The binder covers a patch on its target where helix surfaces, the end of a strand and several loops meet. Much of the patch is greasy, with methionine, proline, phenylalanine and tyrosine side chains, but it also carries charged groups and exposed backbone that can hydrogen-bond. The target is a metal-binding protein from Gemmiger, and the chain shown may be only one domain of it.

Target sequence: MDTRQRILAAAAGCGLFETGFVPMESLRFYPEVRAACESGRCGQYDRCWACPPAVGTLEECRVRVLGYDGMLLFSGRYGLDDPFDLEGMRAGLVAFKDAADRLDAATAFLPGRLILANEGCGRCAVCSWPAAPCRQPRALHHAIEGYGFMVHELAAAAGMAYMGGPNTVTYFGALLFHNTPGPA

The binder is a 72-residue helical minibinder. Its first two helices, the loop before its last helix, and that last helix all face the target.

Starting binder sequence: DIIDLVKFALLASGTEQRMIMFELAEILDNYTREEIEELLREVNKENYGVYSEEDIENMADQILAIRKKLKQ

In silico complex, binder last:
Amino acid sequence: MDTRQRILAAAAGCGLFETGFVPMESLRFYPEVRAACESGRCGQYDRCWACPPAVGTLEECRVRVLGYDGMLLFSGRYGLDDPFDLEGMRAGLVAFKDAADRLDAATAFLPGRLILANEGCGRCAVCSWPAAPCRQPRALHHAIEGYGFMVHELAAAAGMAYMGGPNTVTYFGALLFHNTPGPA
Amino acid sequence: DIIDLVKFALLASGTEQRMIMFELAEILDNYTREEIEELLREVNKENYGVYSEEDIENMADQILAIRKKLKQ
């Protein structure tokens, strides 16, 4: 079973909504997306190890990503009581981060893998950024938003639905991997 | 200003995109569905053009649903 078949088999048990491989040559890194993140509009900039500036400059993120052989985009989709159900959005995000953790565990056969999750980390009551190193570096997933991706473009490239109806929210993450069973 | 807000919505995803759609639902209160779709289409065209017509329709659906709920 080749690497991609093993990845799909691992992902099937994680409670994800959809998955799809993104061609690495299709990836684009948008300065405007990083600039929007740095504007502080999302509230997570400079707040945790998962977000800018902790994750590095856009160029550093680009070089990091392009060092991998493949990307699996993955999504979680969660129902909301109505369009204003902020608590439902929050609960969905927690469920999505739990699913990303399950995928991380299920893909342990991929040494050097990188998992991007959605939004800030949220694992610790108070993040050690910037005063000290991350307390849980193996569990840390960088936020996909900080890497300069237009996420709907990734979804299209992966053949995945970007959004559902108005009483849903969809969150996206990415698994970056090497094709071989493991670098030496 | 409306154009900038739409641009931010198109660049964003997840929670941030949805919160911007809340703002758009208030600002675009007087717009027809067709006007909302055309606005999204025009800004998409000027900003990489990566949203499909289906995505434009889905975004308009979300903005309209939020607007309808705001009026309740």
């Amino acid at each position: 079973m080749d690497t991609r078949q093993r990845i799909l088999a691992a992902a099937a048990g994680c409670g994800l909504f959809e998955t799809g491989f993104v061609p690495m040559e299709s990836l684009r890194f948008y300065p405007e997306v990083r600039a929007a993140c740095e504007s502080g509009r999302c509230g997570q900039y400079d707040r945790c190890w998962a977000c800018p500036p902790a994750v590095g400059t856009l160029e550093e993120c680009r070089v990091r990503v392009l060092g991998y052989d493949g990307m699996l985009l993955f999504s979680g989709r969660y129902g909301l009581d109505d369009p204003f159900d902020l608590e439902g959005m929050r609960a969905g995000l927690v469920a999505f981060k739990d699913a990303a953790d399950r995928l991380d565990a299920a893909t342990a056969f991929l040494p050097g893998r990188l998992i991007l999750a959605n939004e800030g980390c949220g694992r610790c009551a108070v993040c050690s950024w910037p005063a000290a190193p991350c307390r849980q570096p193996r569990a840390l997933h960088h936020a996909i938003e900080g890497y300069g991706f237009m996420v709907h473009e990734l979804a299209a490239a992966a053949g995945m639905a970007y959004m559902g109806g108005p009483n849903t929210v969809t969150y996206f993450g990415a698994l970056l991997f090497h094709n071989t069973p493991g670098p030496a | 200003d409306i154009i900038d807000l739409v641009k931010f919505a198109l660049l964003a995803s997840g929670t941030e995109q949805r919160m911007i759609m809340f703002e758009l639902a208030e600002i675009l209160d007087n717009y027809t569905r067709e006007e909302i779709e055309e606005l999204l289409r025009e800004v998409n065209k000027e900003n990489y053009g990566v949203y499909s017509e289906e995505d434009i329709e889905n975004m308009a659906d979300q903005i309209l649903a939020i607007r309808k709920k705001l009026k309740q």

All structures and binding effects here are computed; nothing was measured in the laboratory. Each mutant is compared with the incumbent, the best design so far, and replaces it only if predicted binding improves.

The first mutant combines Val50His, Ile66Arg and Lys69Leu. Predicted binding is weaker, so the starting design remains the incumbent. Binder Val50, in the loop before the last helix, packs against target Met150, His152 and Glu153. His50 gains a hydrogen bond to Glu153 but loses Met150. On the last helix, Arg66 packs on target Phe84, and Leu69 touches Asp82 and Phe84. One plausible cost is the loss of Lys69's positive charge beside the acidic Asp82, though the three mutations can't be separated.

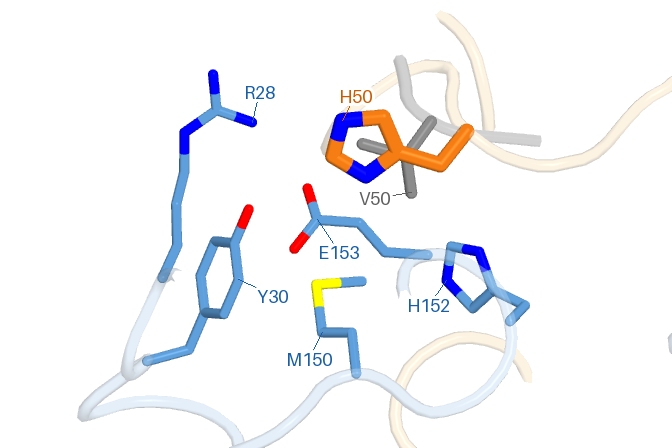
Val50His in the binder, with the old side chain gray, the new one orange, and target residues including Met150, His152 and Glu153 blue. Only one of the repeated predictions is pictured each time, with dashes for its possible hydrogen bonds; the description keeps to bonds found in a majority of the models.

Next come Asp55Asn, Glu57Lys and Leu70Met, all on the last helix. The modelled interaction gets stronger, and all three mutations are carried forward. Asp55 only grazes target Tyr162, whereas Asn55 packs against it. Residue 57 has no lasting target contact in either form, and Met70 keeps Leu70's contact with Phe84. A neutral side chain may sit more easily than a charged one against the tyrosine ring, but the gain belongs to the trio.

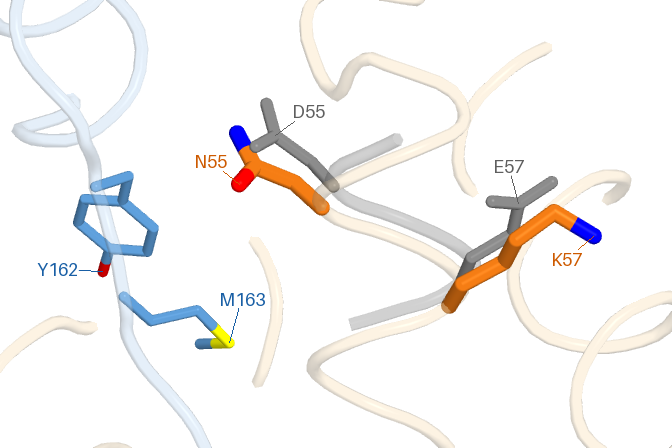
Asp55Asn and Glu57Lys in the binder, near target residues Tyr162 and Met163.

Gln17Ser is a single mutation on the second helix. Predicted binding is weaker, and the incumbent stays. Gln17 both packs on target Tyr162 and hydrogen-bonds to it; Ser17 does neither, and only brushes Met163. The likely reason is length: serine is too short to replace glutamine here. A new hydrogen bond from the backbone of binder Leu10 to target His152 doesn't make up for it.

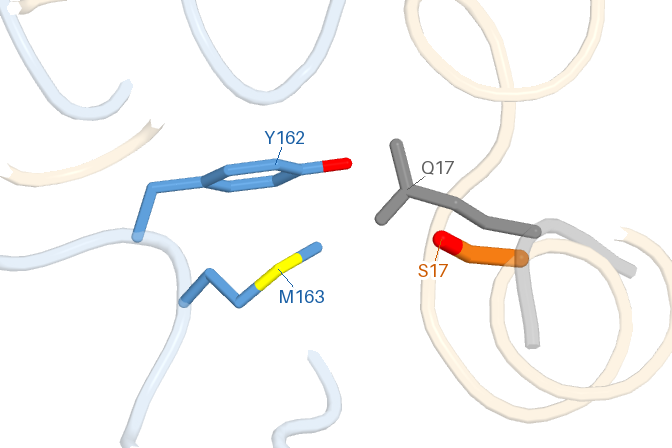
Gln17Ser in the binder, near target residues Tyr162 and Met163.

Lys68Asp, near the end of the last helix, reverses a charge. Predicted binding is essentially unchanged, so the incumbent is kept. Neither side chain has a steady contact with the target, which fits the flat result. Elsewhere, binder Thr15 gains a hydrogen bond to Tyr171 while Arg18 loses one to the backbone of Thr168.

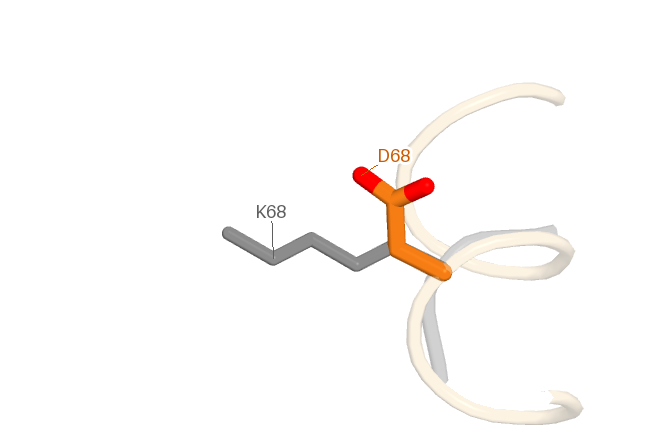
Lys68Asp in the binder, with no target residue close enough to be drawn.

Glu16Leu lies on the second helix. Again the modelled interaction holds about level, and the mutation is not kept. Glu16 packs on target Arg41; Leu16 packs on both Arg41 and Cys42. The extra hydrophobic contact may be offset by the loss of a negative charge near the arginine.

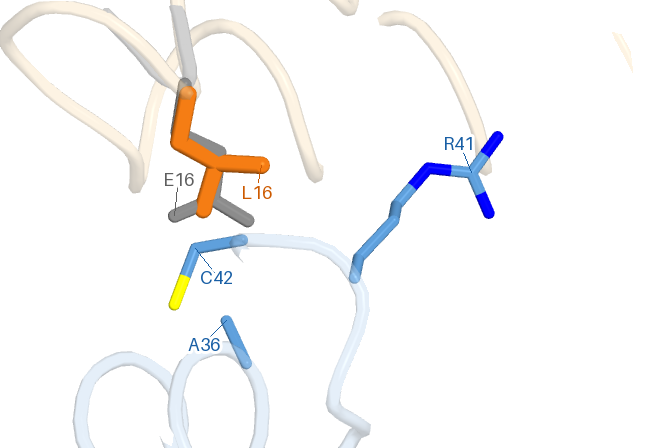
Glu16Leu in the binder, near target residues Ala36, Arg41 and Cys42.

The next mutant carries Asn55Asp, Asn58Lys and Gln62Arg along one stretch of the last helix. Predicted binding is far weaker, and none is adopted. Asp55 loses the packing on target Tyr162. Lys58 still packs on Met163 and adds a hydrogen bond to its backbone, while Arg62 bonds to Thr168 and to the backbone of Gly164 and Gly165. These additions look attractive, yet the prediction falls sharply. The contacts show some losses elsewhere, including Tyr48's hydrogen bond to Glu32, but don't fully explain the drop or say which mutation causes it.

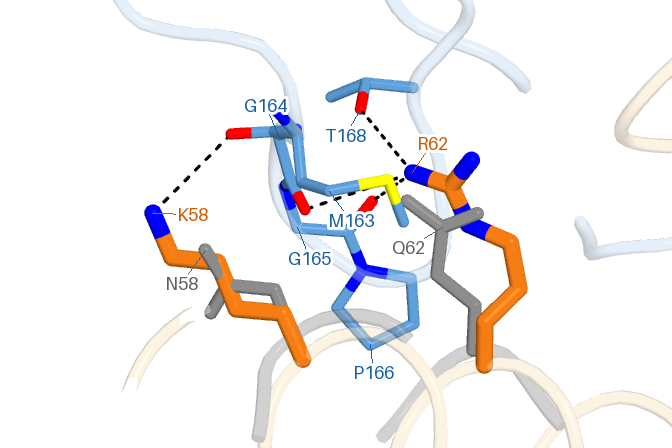
Gln62Arg and Asn58Lys in the binder, near target residues Met163, Gly164, Gly165, Pro166 and Thr168.

Leu10Gln, Asn55Glu and Gln62Arg are then tried together. The modelled interaction is again much weaker, and the incumbent stands. The model can't settle on how this mutant docks, so its new contacts can't be read. In the incumbent, Leu10 only grazes Met150 and His152, Asn55 packs on Tyr162, and Gln62 packs on Pro166 and bonds to the backbone of Gly164. The cause can't be assigned to one mutation.

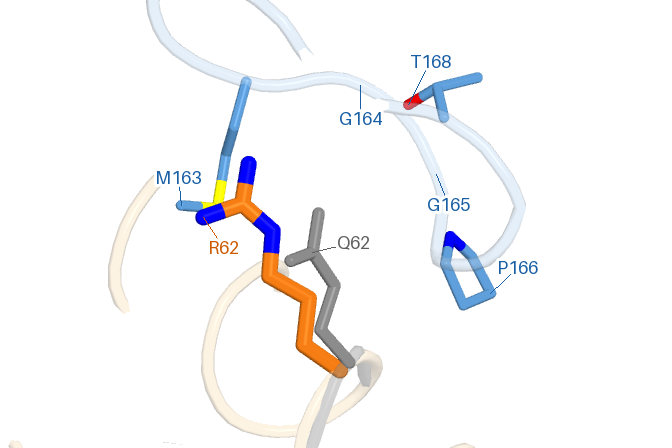
Gln62Arg in the binder, laid onto the earlier design's pose, near target residues Met163, Gly164, Gly165, Pro166 and Thr168.

Arg18Glu, Tyr51Arg and Ile66Thr form the next mutant. It is predicted to bind less well and is dropped. Arg18, on the second helix, hydrogen-bonds to the backbone of target Pro83, Pro166 and Thr168. Glu18 makes none of these bonds, packing only on Met89 and Val169. Arg51 still packs on His152, while Thr66 keeps Pro83 but loses Phe84. Losing the arginine's bonds probably hurts, though the other two changes may contribute.

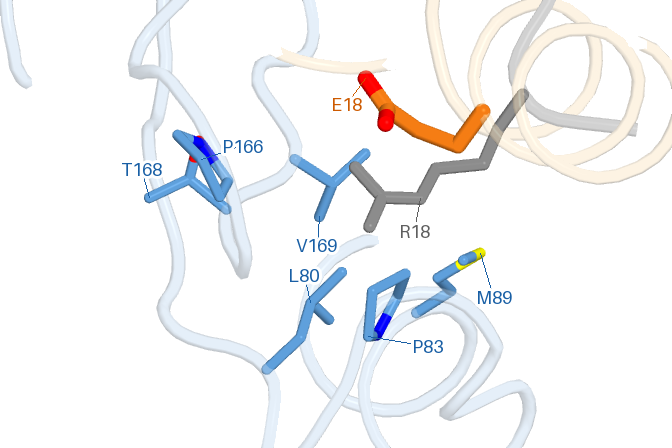
Arg18Glu in the binder, near target residues Leu80, Pro83, Met89, Pro166, Thr168 and Val169.

Ser13Arg, Tyr48Lys and Met59Arg add three positive charges. Predicted binding is far weaker, so the incumbent is unchanged. Ser13 packs on target Val151, Met59 packs on Met163, and Tyr48 packs on Tyr30 and Met150 while bonding to Glu32. No reliable docked arrangement emerges for the mutant. Placing charge where two of these side chains meet hydrophobic residues is a plausible problem, but the individual effects are unknown.

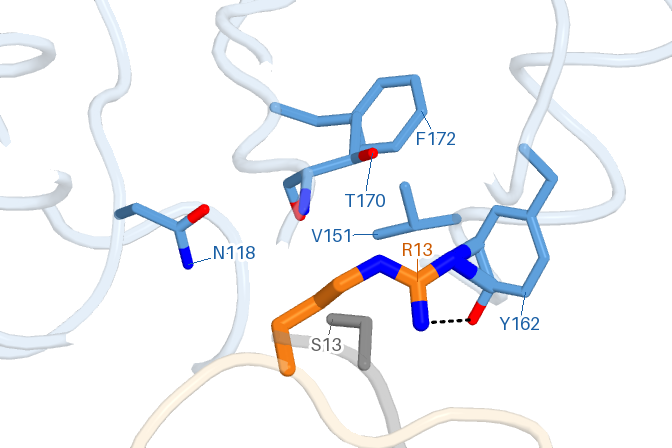
Ser13Arg in the binder, near target residues Asn118, Val151, Tyr162, Thr170 and Phe172.

Met19Leu, Glu23Gln and Ala65Leu come next. The modelled interaction gets weaker, and the incumbent remains. Residue 19 barely reaches target Leu86 in either form. Gln23 keeps a hydrogen bond to Arg41 but, being neutral, gives up Glu23's salt bridge, a likely part of the cost. Leu65 still packs on Pro166, as Ala65 does, so its effect is unclear here.

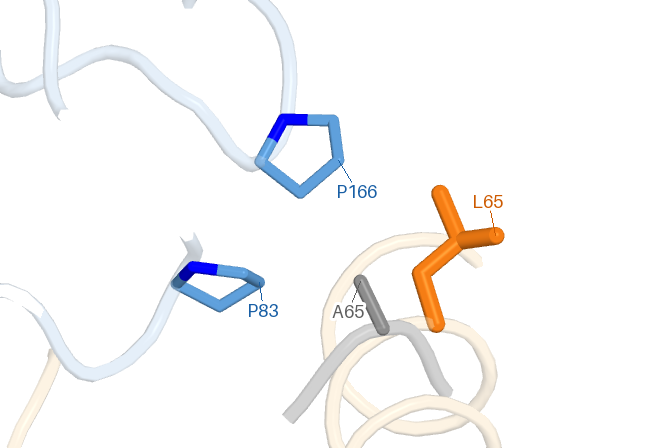
Ala65Leu in the binder, near target residues Pro83 and Pro166.

Gln17Asn revisits the second helix. Predicted binding falls a long way, and the mutation is rejected. Asn17 keeps the amide group but is shorter, and it merely grazes Tyr162 and Met163 without Gln17's hydrogen bond. As with serine, lost reach is the likely reason. Arg18 also loses its bonds to the backbone of Pro166 and Thr168.

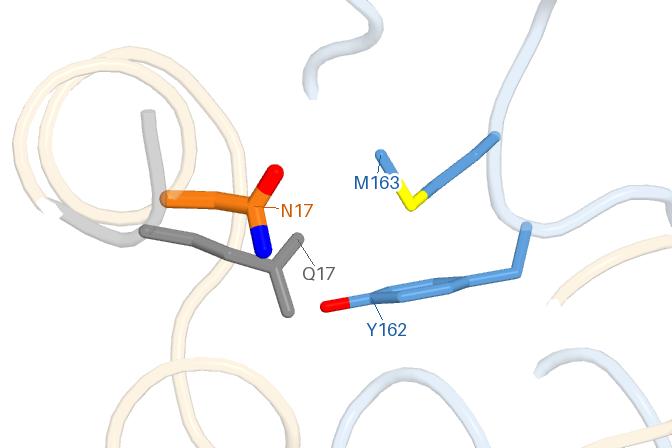
Gln17Asn in the binder, near target residues Tyr162 and Met163.

Ser13Tyr, Tyr51Thr and Gln62Ser are combined next. The result is weaker predicted binding, and the incumbent holds. Tyr13 packs on target Asn118, Glu145, Val151, Tyr162 and Phe172, and bonds to Glu145. Meanwhile Thr51 hardly reaches His152, and Ser62 loses the bond to the backbone of Gly164. The two shortened side chains may cost more than the tyrosine brings, although this mutant can't isolate them.

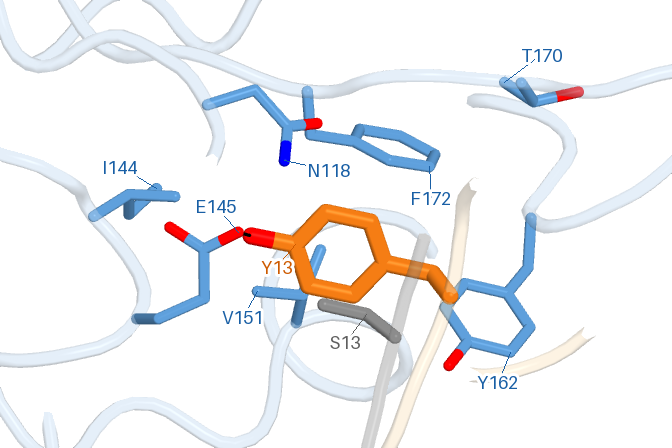
Ser13Tyr in the binder, near target residues including Asn118, Glu145, Val151, Tyr162 and Phe172.

Leu11His changes one residue at the end of the first helix. Predicted binding is weaker, and leucine stays. Leu11 packs on target Glu32, Val33 and Met150; His11 loses Glu32 but gains a backbone-to-backbone hydrogen bond with Val151. A more polar side chain probably suits Val33 and Met150 less well. Arg18 again loses two backbone bonds.

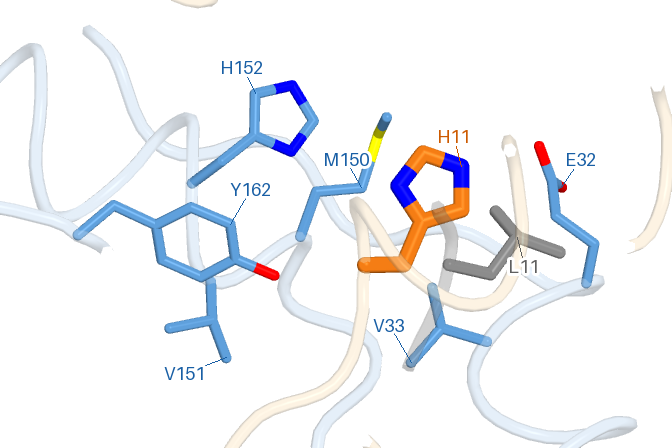
Leu11His in the binder, near target residues Glu32, Val33, Met150, Val151, His152 and Tyr162.

Leu11Gln is tested with Tyr51Ile and Ile66Asn. This mutant, too, has a weaker modelled interaction and is set aside. Gln11 retains Val33 and Met150 but not Glu32, Ile51 still packs on His152, and Asn66 only skims Pro83 and Phe84. Polar replacements at two hydrophobic positions offer a reasonable explanation, without showing which matters more.

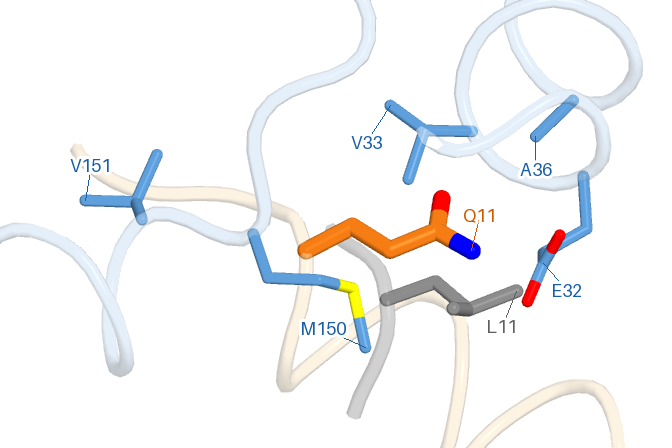
Leu11Gln in the binder, near target residues Glu32, Val33, Ala36, Met150 and Val151.

Ser13His, Tyr48Leu and Lys69Ala follow. Predicted binding barely moves, and the incumbent is retained. His13 gains a hydrogen bond to target Asn118 and packing on Phe172. Leu48 keeps Tyr30 and Met150 but loses the bond to Glu32, and Ala69 loses the salt bridge with Asp82. Gains and losses may cancel.

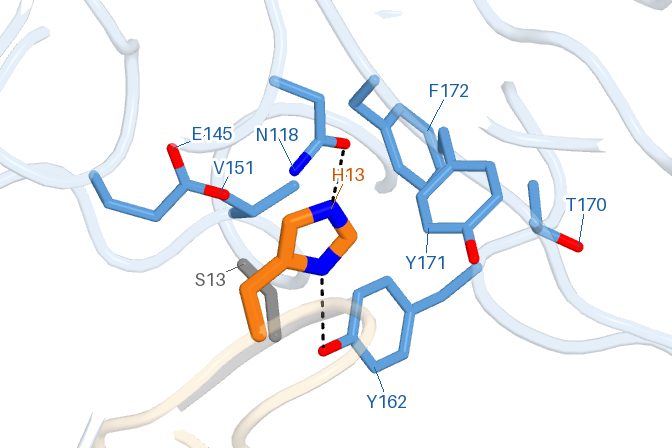
Ser13His in the binder, near target residues including Asn118, Val151, Tyr162 and Phe172.

Asn58Leu acts alone on the last helix. The modelled interaction gets stronger, and Leu58 joins the incumbent. Both side chains pack on target Met163, but leucine is hydrophobic and likely a better partner for methionine than polar asparagine.

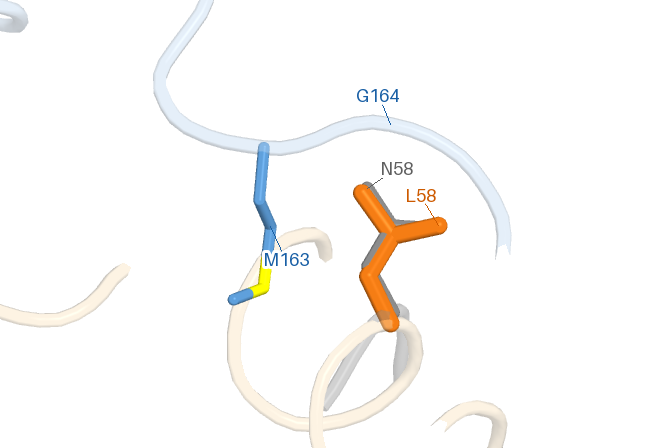
Asn58Leu in the binder, near target residues Met163 and Gly164.

Glu16Ser, Phe22Lys and Val50Ser are made together on this new incumbent. Predicted binding is stronger, and all three are carried forward. Ser16 keeps the packing on target Cys42. Lys22 stays on Phe84 but leaves Leu86, while binder Arg18 and Met19 now pack on Phe84 too. Ser50 exchanges packing on Met150 and His152 for a hydrogen bond to His152. That polar match may help, but the gain can't be divided among the three.

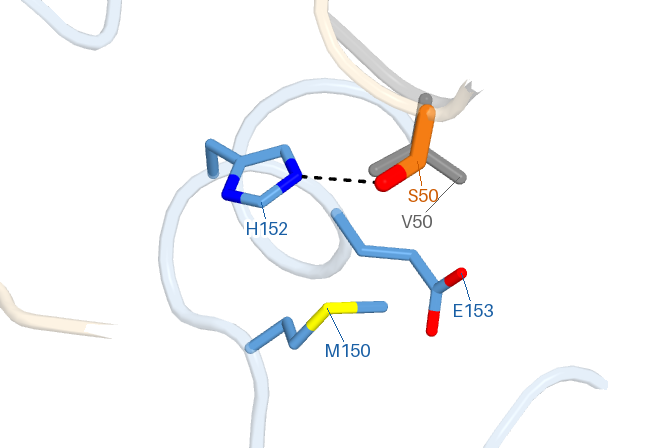
Val50Ser in the binder, near target residues Met150, His152 and Glu153.

Ala65Leu now appears by itself. Predicted binding is far weaker, and alanine is kept. Both residues pack on target Pro83 and Pro166, so the listed contacts at this position don't reveal the fault; the larger leucine may crowd a tight spot. Tyr48 also loses its bond to Glu32.

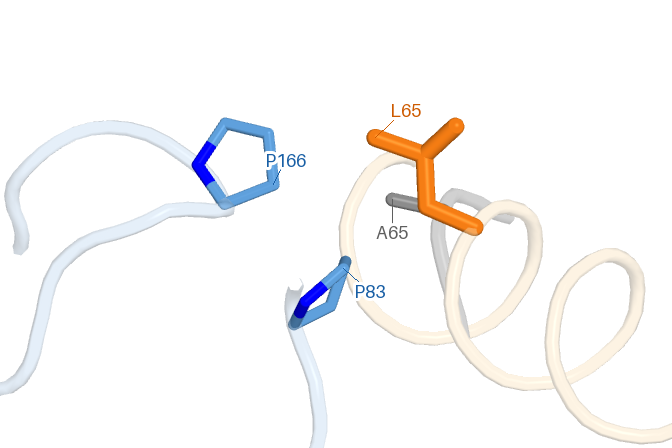
Ala65Leu in the binder, near target residues Pro83 and Pro166.

The overall best is therefore the incumbent with Glu16Ser, Phe22Lys, Val50Ser, Asp55Asn, Glu57Lys, Asn58Leu and Leu70Met. Its predicted binding is far stronger than the starting design's, and the model places it confidently.

Final binder sequence: DIIDLVKFALLASGTSQRMIMKELAEILDNYTREEIEELLREVNKENYGSYSEENIKLMADQILAIRKKMKQ

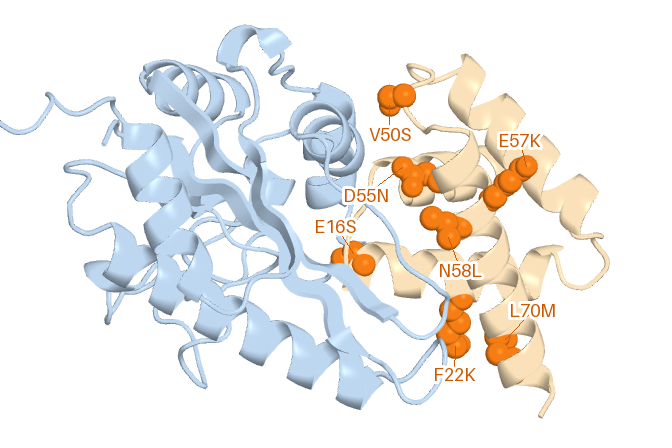
The whole final complex, with the target pale blue, the binder pale orange, and side chains that differ from the start shown as orange spheres.

What does this target want from a binder? The predictions favor glutamine at binder position 17, long enough to bond with target Tyr162; both shorter replacements fail alone. They favor hydrophobic leucine at 11, against Val33 and Met150, and at 58, against Met163. Position 65 wants small alanine beside Pro83 and Pro166.

Other lessons are more tentative because mutations came together. Arg18, with its bonds to target backbone, and Glu23, paired with Arg41, look worth keeping. Neutral Asn55 beside Tyr162 and Ser50 beside His152 occur in improved mutants. Arginine at 62 appears only in much weaker ones, despite its extra bonds in one model. Positions 13 and 16 tolerate some variety, and 68, which touches nothing, seems free to change. Above all, the predictions advise against shortening a side chain that makes a key bond, putting polar groups on greasy contacts, or enlarging a residue in a close-fitting spot. A longer contact list alone is no guarantee of stronger predicted binding.